User: Which surface of the target does this minibinder cover? The target is a bacterial CD-NTase-associated protein 12/Pycsar effector protein TIR domain-containing protein.

Target: MYYHVIVETNGKDKKGNNKHYYEFDNPDLEEIKELIVIPYKENNEIYIDGAYIKRKDIISLKIKSSERPTVELKAIAQSNVPHNVLAVYTTTNVVHNGRYVTDITKETLKSSGGILNPSSPAQTSSVDKNEVFIVHGRDEHAKIDAARFIESLGLKAIILHEQTNSGKTIIEKIESYTNVGFAIVLYTPCDIGGLENGEQRPRARQNVVFEHGFLIGKLGRSNVCALVKGQVEKPNDISGIAYIPLDDHGAWKMKVAQEMRSAGYNIDLNNITF

Starting binder: SREERLEELREMLESALDLVDSQPADNREDVKEEAKAFVRNLVKKAKEKGFLSENARVELVDDDEIHAFVIFLYLD

Folding the sequences together gives this model.
Amino acid sequence: MYYHVIVETNGKDKKGNNKHYYEFDNPDLEEIKELIVIPYKENNEIYIDGAYIKRKDIISLKIKSSERPTVELKAIAQSNVPHNVLAVYTTTNVVHNGRYVTDITKETLKSSGGILNPSSPAQTSSVDKNEVFIVHGRDEHAKIDAARFIESLGLKAIILHEQTNSGKTIIEKIESYTNVGFAIVLYTPCDIGGLENGEQRPRARQNVVFEHGFLIGKLGRSNVCALVKGQVEKPNDISGIAYIPLDDHGAWKMKVAQEMRSAGYNIDLNNITF
Amino acid sequence: SREERLEELREMLESALDLVDSQPADNREDVKEEAKAFVRNLVKKAKEKGFLSENARVELVDDDEIHAFVIFLYLD
């Protein structure tokens, strides 16, 4: 079973029509529920098709299903023409057409109360400070860079996906780890920029802000740092928190390493690469 | 063979629309216009080389109400 997402926004394309954002061929409906549907229902910003979209800008959310991937749906559509005609379709055309996909939006909205599975059980590691939390939004590049850096230091990156609908699930995961002594919180924008007083101003997702405050309470202010990418609206200043610009030149790596050494981690600064 | 040439033509038309499908929302309309120009030129050249009948014609459907961007090539 394959799932597709269509988000219609009040932004305008060059023809003056509402912009549509898409996800195609996702086999994991629970991922769509956690990352898109639940934030939508909670009036939070969503990330889709390379863009952060404010809830107020969303005109409609549609969830579609099909038994076949969109490449096969296009082939079916293209075969339904007279022999003397060659037809070529786009993916967006087939996912809007109820002949090829089923609208499951109502069902998905109803069932998106989040099925709380227990956290992965029984991590029996009892080691020195060698594990680090990474809390991130939908910015895959920032996540990969932070995780790669932590692992290049010989440490284990514990990635806490901020996109889950229940902070309880994230909090339960945080509480299940007893060996983690430091956390990195990623404040990253969507690709859509905006004016400081504009309605499309980029900002971190609400769940990241909540998880940041929880981590400060659990680990202490000196053991949490924030990486801030671009002009992201961040929470009010909290004394004792290191806010580090996530720059393109890698200066953030040395600053994070220094914060982690201050937190008691054994880090060889000569292992840091640019 | 005529069938081999038609399959090559189909593949080139599909590649043009795959490019449209791969674009973020902000670029999609610009890439559609590039695809239309490419398709028209491709069909013109195929007729000149005798790969298509002189009566062959292309119809480019770009209908925003039904979200259709479709190529129909009438082979005659």

Model: A binder strand pairs with target residues Asn84 to Thr90, a helix lies against target Val88 and Lys74, and acidic side chains face target Lys14, Lys15 and Lys19. Every structure and binding effect described here is computed rather than measured.

User: What does the binder mutation pair p.Ile71Arg/p.Leu75Arg do?

Model: Ile71 and Leu75 pack against and share backbone hydrogen bonds with target Val88 and Asn84, respectively. The variant is predicted to bind much more weakly. It has no reliable placement, so contacts cannot explain this, though arginine probably suits nonpolar Val88 poorly.

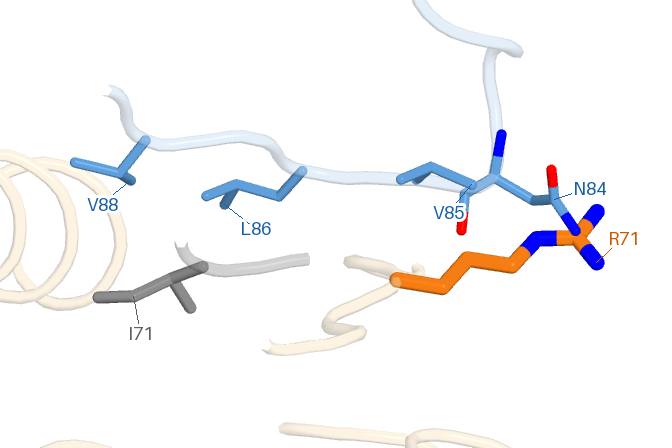
Mutation p.Ile71Arg overlaid on the earlier pose, with the old side chain gray, the new orange, and target Asn84, Val85, Leu86 and Val88 blue. These views use one predicted model apiece and draw its polar contacts as dashes; the text goes by what most predictions agree on, which may be fewer bonds.

User: And p.Asp21Thr/p.Phe69Tyr?

Model: Asp21 forms a salt bridge with target Lys74 and hydrogen bonds with Thr91; Phe69 rests on target Thr90. The pair is computed to be strongly unfavorable. The binder shifts, and Tyr69 retains target Thr90, but Thr21 loses those polar links, a plausible cause.

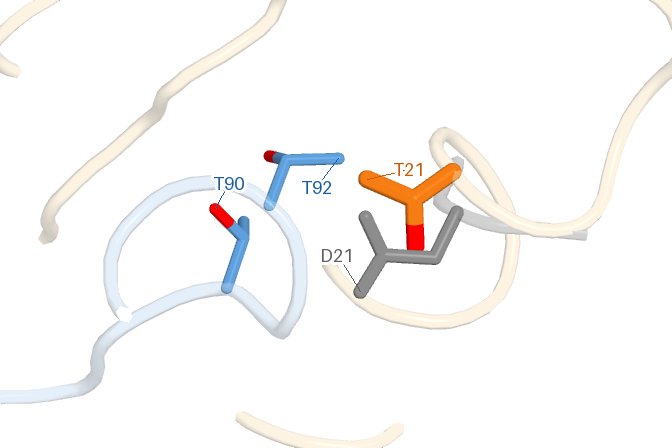
Mutation p.Asp21Thr with target Thr90 and Thr92.

User: What about p.Ala68Gly/p.Leu73His?

Model: Ala68 grazes target Asn93, and Leu73 pairs backbones with target Leu86. By the model, this variant is far less likely to bind. The pose moves and that pairing disappears. Flexible glycine and polar histidine may unsettle the strand.

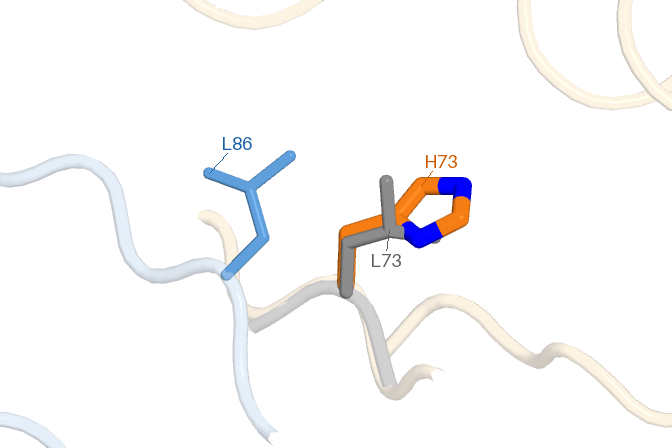
Mutation p.Leu73His with target Leu86.

User: How does p.Leu17Trp/p.Phe72Val fare?

Model: Leu17 lies against target Val88, Tyr89 and Thr90, and Phe72 against target Val85 and Ala87. The variant is predicted to bind more weakly. In a shifted pose, Trp17 keeps the same partners, while Val72 hardly reaches the target, suggesting lost hydrophobic packing.

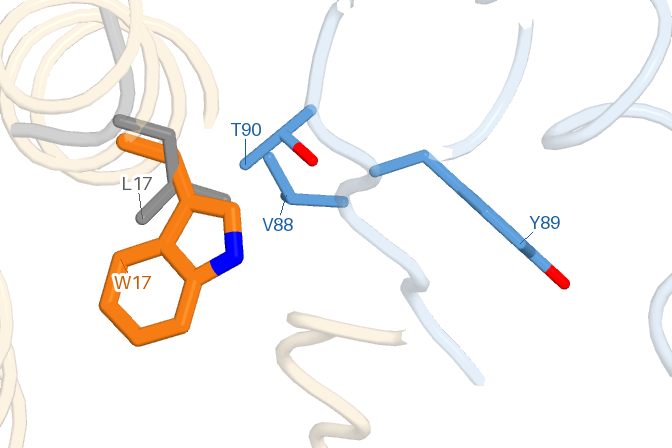
Mutation p.Leu17Trp with target Val88, Tyr89 and Thr90.

User: And p.Asp21Phe/p.Ile71Val?

Model: Asp21 engages target Lys74 and Thr91, and Ile71 target Val88. Together the mutations are computed to be unfavorable. The binder moves, Val71 keeps only its backbone bond, and Phe21 leans on target Thr90 and Thr92, which probably cannot replace aspartate's polar bonds.

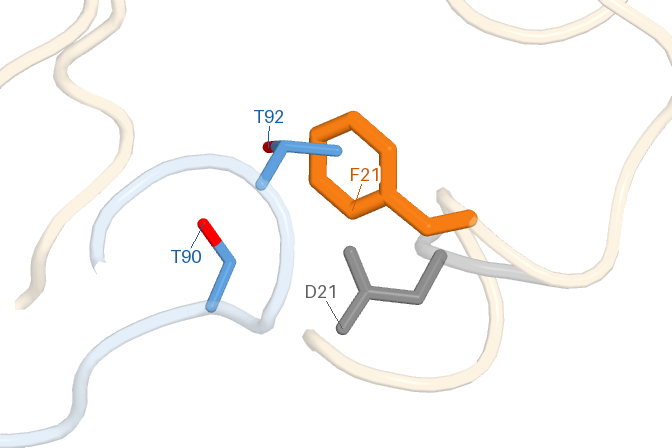
Mutation p.Asp21Phe with target Thr90 and Thr92.

User: What about p.Leu13Met/p.Phe69Leu/p.Ile71Val?

Model: Leu13 and Ile71 touch target Val88, and Phe69 target Thr90. This variant is predicted to bind more tightly and replaces the start as the incumbent, on which further mutations are made. Met13 still touches Val88, Val71 keeps its backbone bond, and Leu69 gains backbone pairing with Thr90. As the pose shifts, binder Glu33 forms a salt bridge with target Lys15. Smaller strand side chains may let the backbones fit better, but no single mutation can be credited.

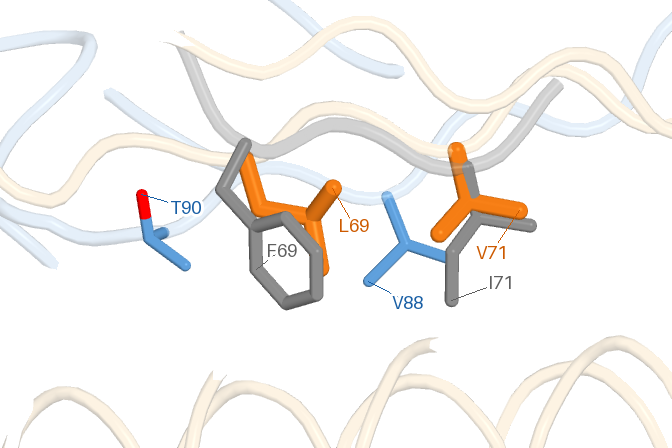
Mutations p.Phe69Leu/p.Ile71Val with target Val88 and Thr90.

User: How does p.Asp18Leu/p.Asp21Gln/p.Tyr74Phe compare?

Model: Both aspartates form salt bridges with target Lys74; Tyr74 touches target Val85. The model makes this variant less likely to bind than the incumbent. Gln21 still hydrogen-bonds to target Thr91 and Phe74 keeps its packing, so the two lost bridges are the likely cost.

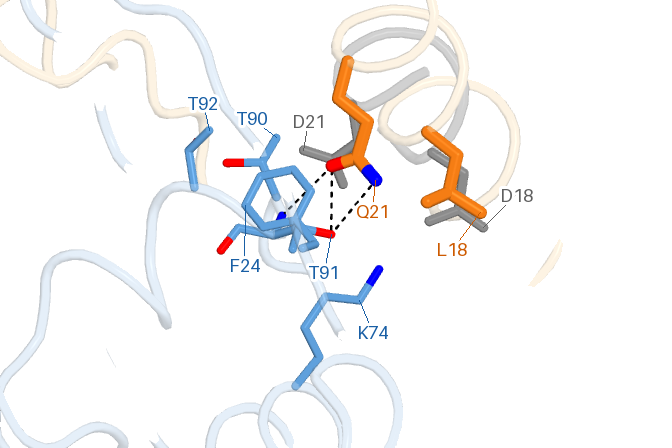
Mutations p.Asp18Leu/p.Asp21Gln with target Lys74 and Thr91.

User: And p.Asp21Gln/p.Asp64Arg/p.Glu65Asp?

Model: Asp21 pairs with target Lys74 and Asp64 with target Lys15, while Glu65 contacts target Asn17 and His20. The combination is computed to be highly unfavorable. Gln21 merely rests against target Thr91, Asp65 makes little contact, and Arg64 puts positive charge beside Lys15. Lost attraction and added repulsion probably combine.

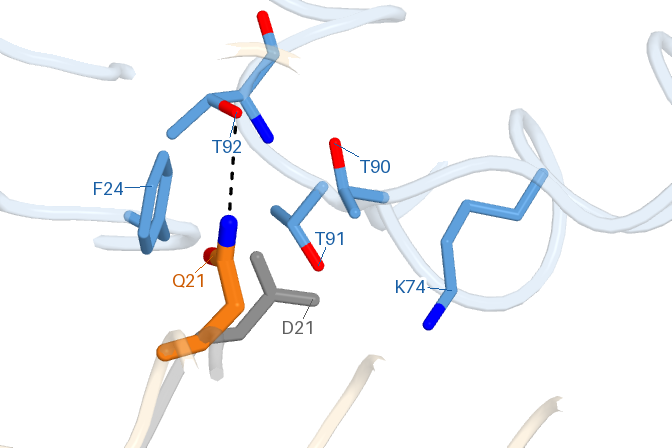
Mutation p.Asp21Gln with target Lys74 and Thr91.

User: What does p.Leu6Ile/p.Asp21Asn/p.Ala68Leu do?

Model: Leu6 skims target Leu86, Asp21 bonds to target Lys74 and Thr91, and Ala68 sits against target Thr92 and Asn93. The variant is predicted to bind far more weakly. Asn21 keeps a hydrogen bond to Thr91 but no salt bridge, and Leu68 loses Thr92. Both the missing charge and the extra bulk may matter.

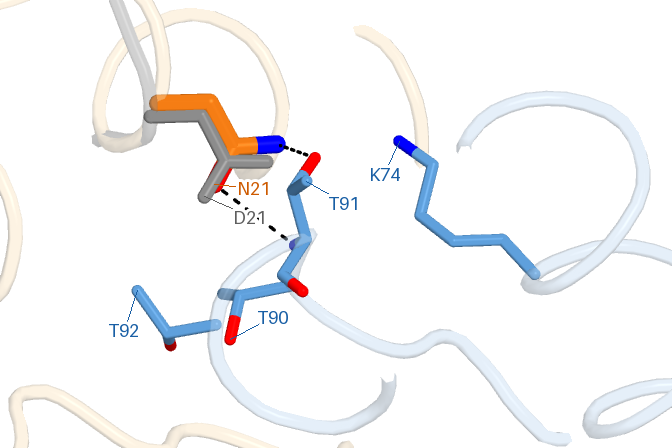
Mutation p.Asp21Asn with target Lys74 and Thr91.

User: And p.Leu6Ile/p.Asp21Ala/p.Leu73Ala?

Model: Leu6 and Asp21 start with those same contacts, and Leu73 packs against target Leu86. By the model, the result is much less likely to bind. Ala21 makes no polar bonds and Ala73 keeps only backbone pairing, so both truncations plausibly contribute.

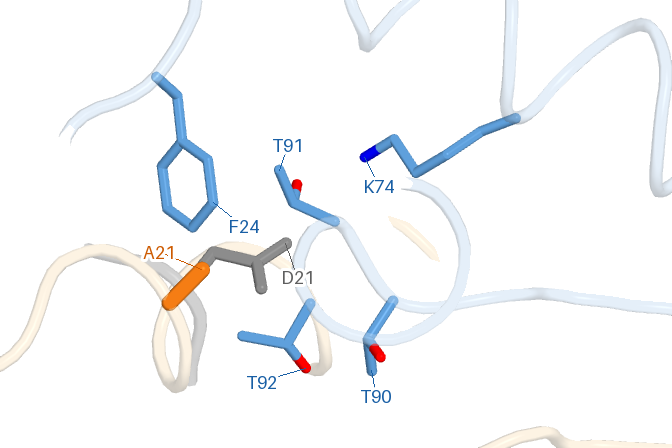
Mutation p.Asp21Ala with target Phe24, Lys74 and Thr91.

User: What about p.Arg10Ala/p.Ala25Tyr/p.Glu65Gln?

Model: Arg10 brushes target Leu86 to Val88, Ala25 touches target Tyr21, and Glu65 target Asn17 and His20. This set is computed to be unfavorable. All three replacements make contact, but binder Asp26 loses its salt bridge to target Lys19, so the cost may be indirect.

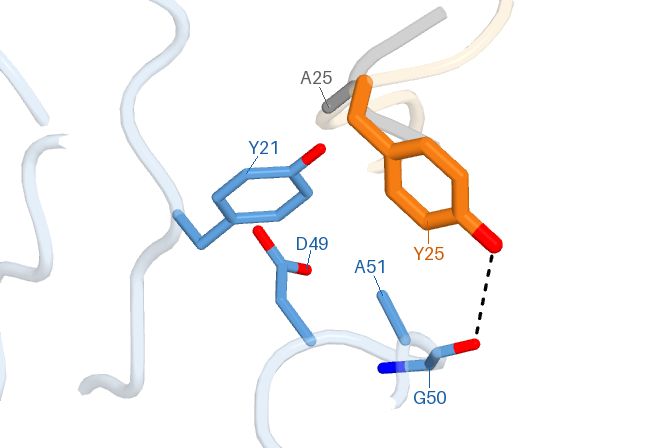
Mutation p.Ala25Tyr with target Tyr21 and Asp49.

User: How does p.Glu65Pro/p.Ala68Ser fare?

Model: Glu65 meets target Asn17 and His20, and Ala68 target Thr92 and Asn93. The pair is computed to be favorable and joins the incumbent. Pro65 preserves those loop contacts, Ser68 hydrogen-bonds to Asn93, and in the adjusted pose binder Asp21 also bonds to the backbone of Thr92. A stiffer loop, the new hydroxyl, or both may help.

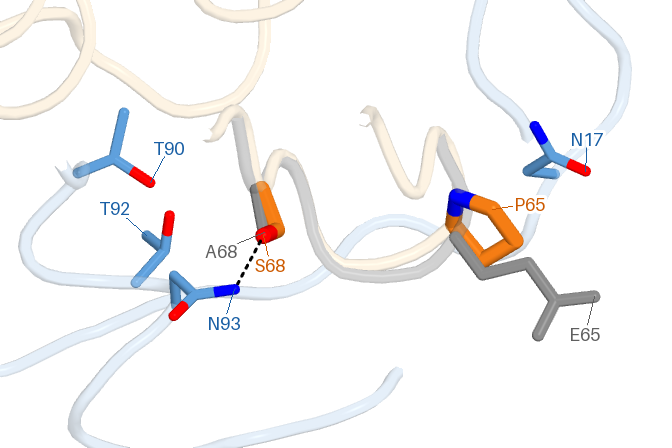
Mutations p.Glu65Pro/p.Ala68Ser with target Asn17, Thr92 and Asn93.

User: And p.Glu29Pro/p.Lys49Arg/p.Phe72Leu?

Model: Glu29 forms a salt bridge with target Lys15, Lys49 has no stable target partner, and Phe72 covers target Val85 and Ala87. The variant is predicted to bind more weakly than the incumbent. Leu72 keeps both partners, but the bridge and the recently gained hydrogen bonds vanish, which may explain it.

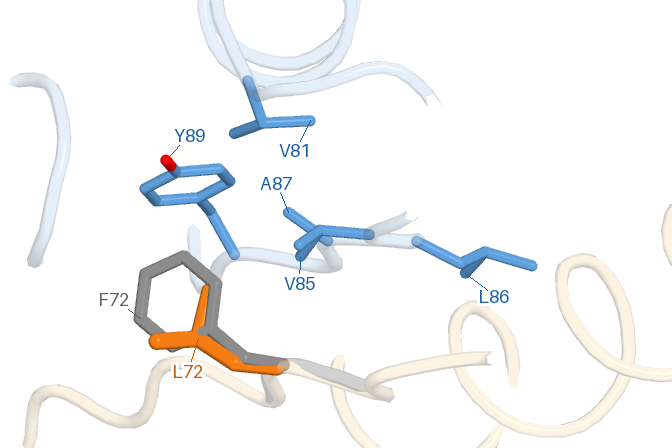
Mutation p.Phe72Leu with target Val85 and Ala87.

User: What does p.Lys44Glu/p.His67Gly do?

Model: Lys44 makes no lasting target contact; His67 lies against target His20 and bonds through its backbone to target Thr92. The model rates this variant less likely to bind. The binder shifts and Gly67 loses both interactions, perhaps because glycine removes packing and loosens the strand.

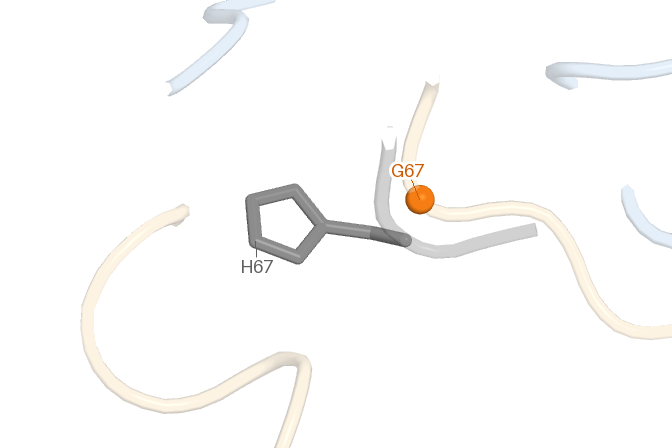
Mutation p.His67Gly, with no target residue close enough to draw.

User: What about p.Glu29Pro/p.Phe72Leu?

Model: Glu29 again starts at target Lys15, and Phe72 at target Val85 and Ala87. This pair is computed to be unfavorable. Pro29 trades the salt bridge for contact with target Asp13, and the same two hydrogen bonds go. The earlier setback therefore seems not to require p.Lys49Arg.

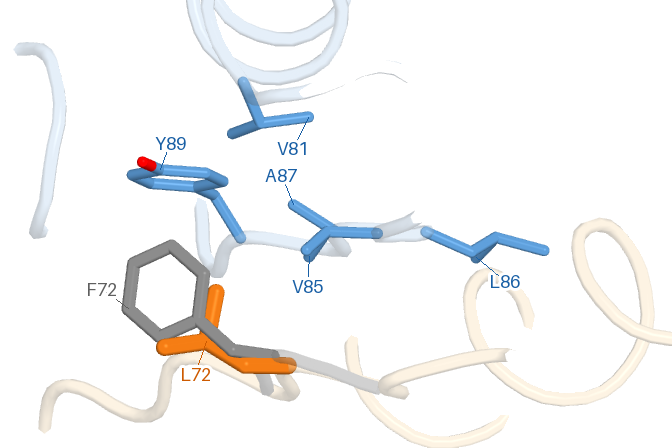
Mutation p.Phe72Leu with target Val81, Val85, Ala87 and Tyr89.

User: And p.His67Gly/p.Phe72Leu?

Model: His67 contacts target His20 and Thr92, and Phe72 target Val85 and Ala87. The variant is predicted to bind more weakly. Leu72 holds its contacts in a shifted pose, while Gly67 scarcely meets the target. Glycine is a plausible cause, though neither mutation appears alone.

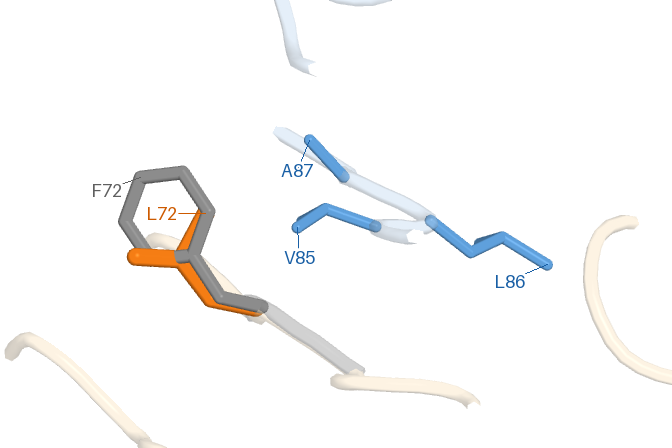
Mutation p.Phe72Leu with target Val85, Leu86 and Ala87.

User: How does p.Ser15Leu/p.Glu29Pro compare?

Model: Ser15 has no consistent target contact, and Glu29 pairs with target Lys15. By the model, this variant is less likely to bind. Leu15 gains no partner, and Pro29 touches target Asp13 instead. The lost charge, or proline straining the helix, could be responsible.

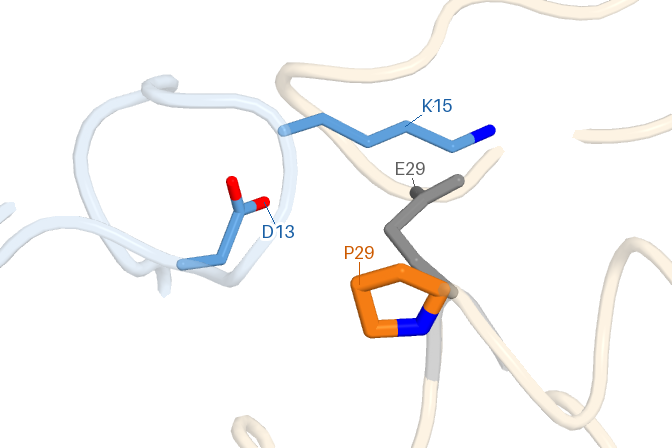
Mutation p.Glu29Pro with target Asp13 and Lys15.

User: Which design is best overall, and what does this target want?

Model: The incumbent, carrying p.Leu13Met/p.Glu65Pro/p.Ala68Ser/p.Phe69Leu/p.Ile71Val, is predicted to bind much more tightly than the start.

Its sequence: SREERLEELREMMESALDLVDSQPADNREDVKEEAKAFVRNLVKKAKEKGFLSENARVELVDDDPIHSLVVFLYLD

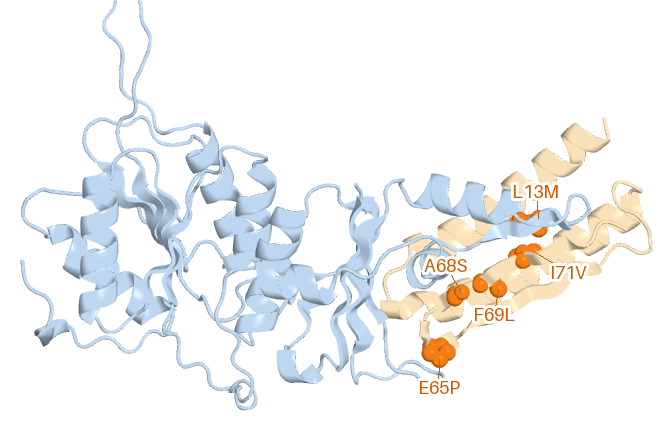
The final complex, with the target pale blue, the binder pale orange, and side chains changed from the start as orange spheres.

The predictions favor a binder strand whose positions 69, 71, 73 and 75 pair backbones with target Thr90, Val88, Leu86 and Asn84. Aliphatic side chains suit those positions, with binder Met13, Leu17 and Phe72 adding hydrophobic cover. Binder Pro65 and Ser68 are favored together, the serine offering a hydrogen bond to target Asn93.

They also favor binder acids facing target lysines: Asp18 and Asp21 at Lys74, Asp26 at Lys19, and Glu29, Glu33 and Asp64 at Lys15. Asp21 combines charge with hydrogen bonding, and every variant replacing it is computed to be unfavorable.

The predictions argue against removing those acids, or placing arginine at binder positions 64, 71 or 75, glycine in the strand, proline at 29, or smaller side chains at 72 and 73. Because the mutations always come in groups, each single-position preference remains an inference.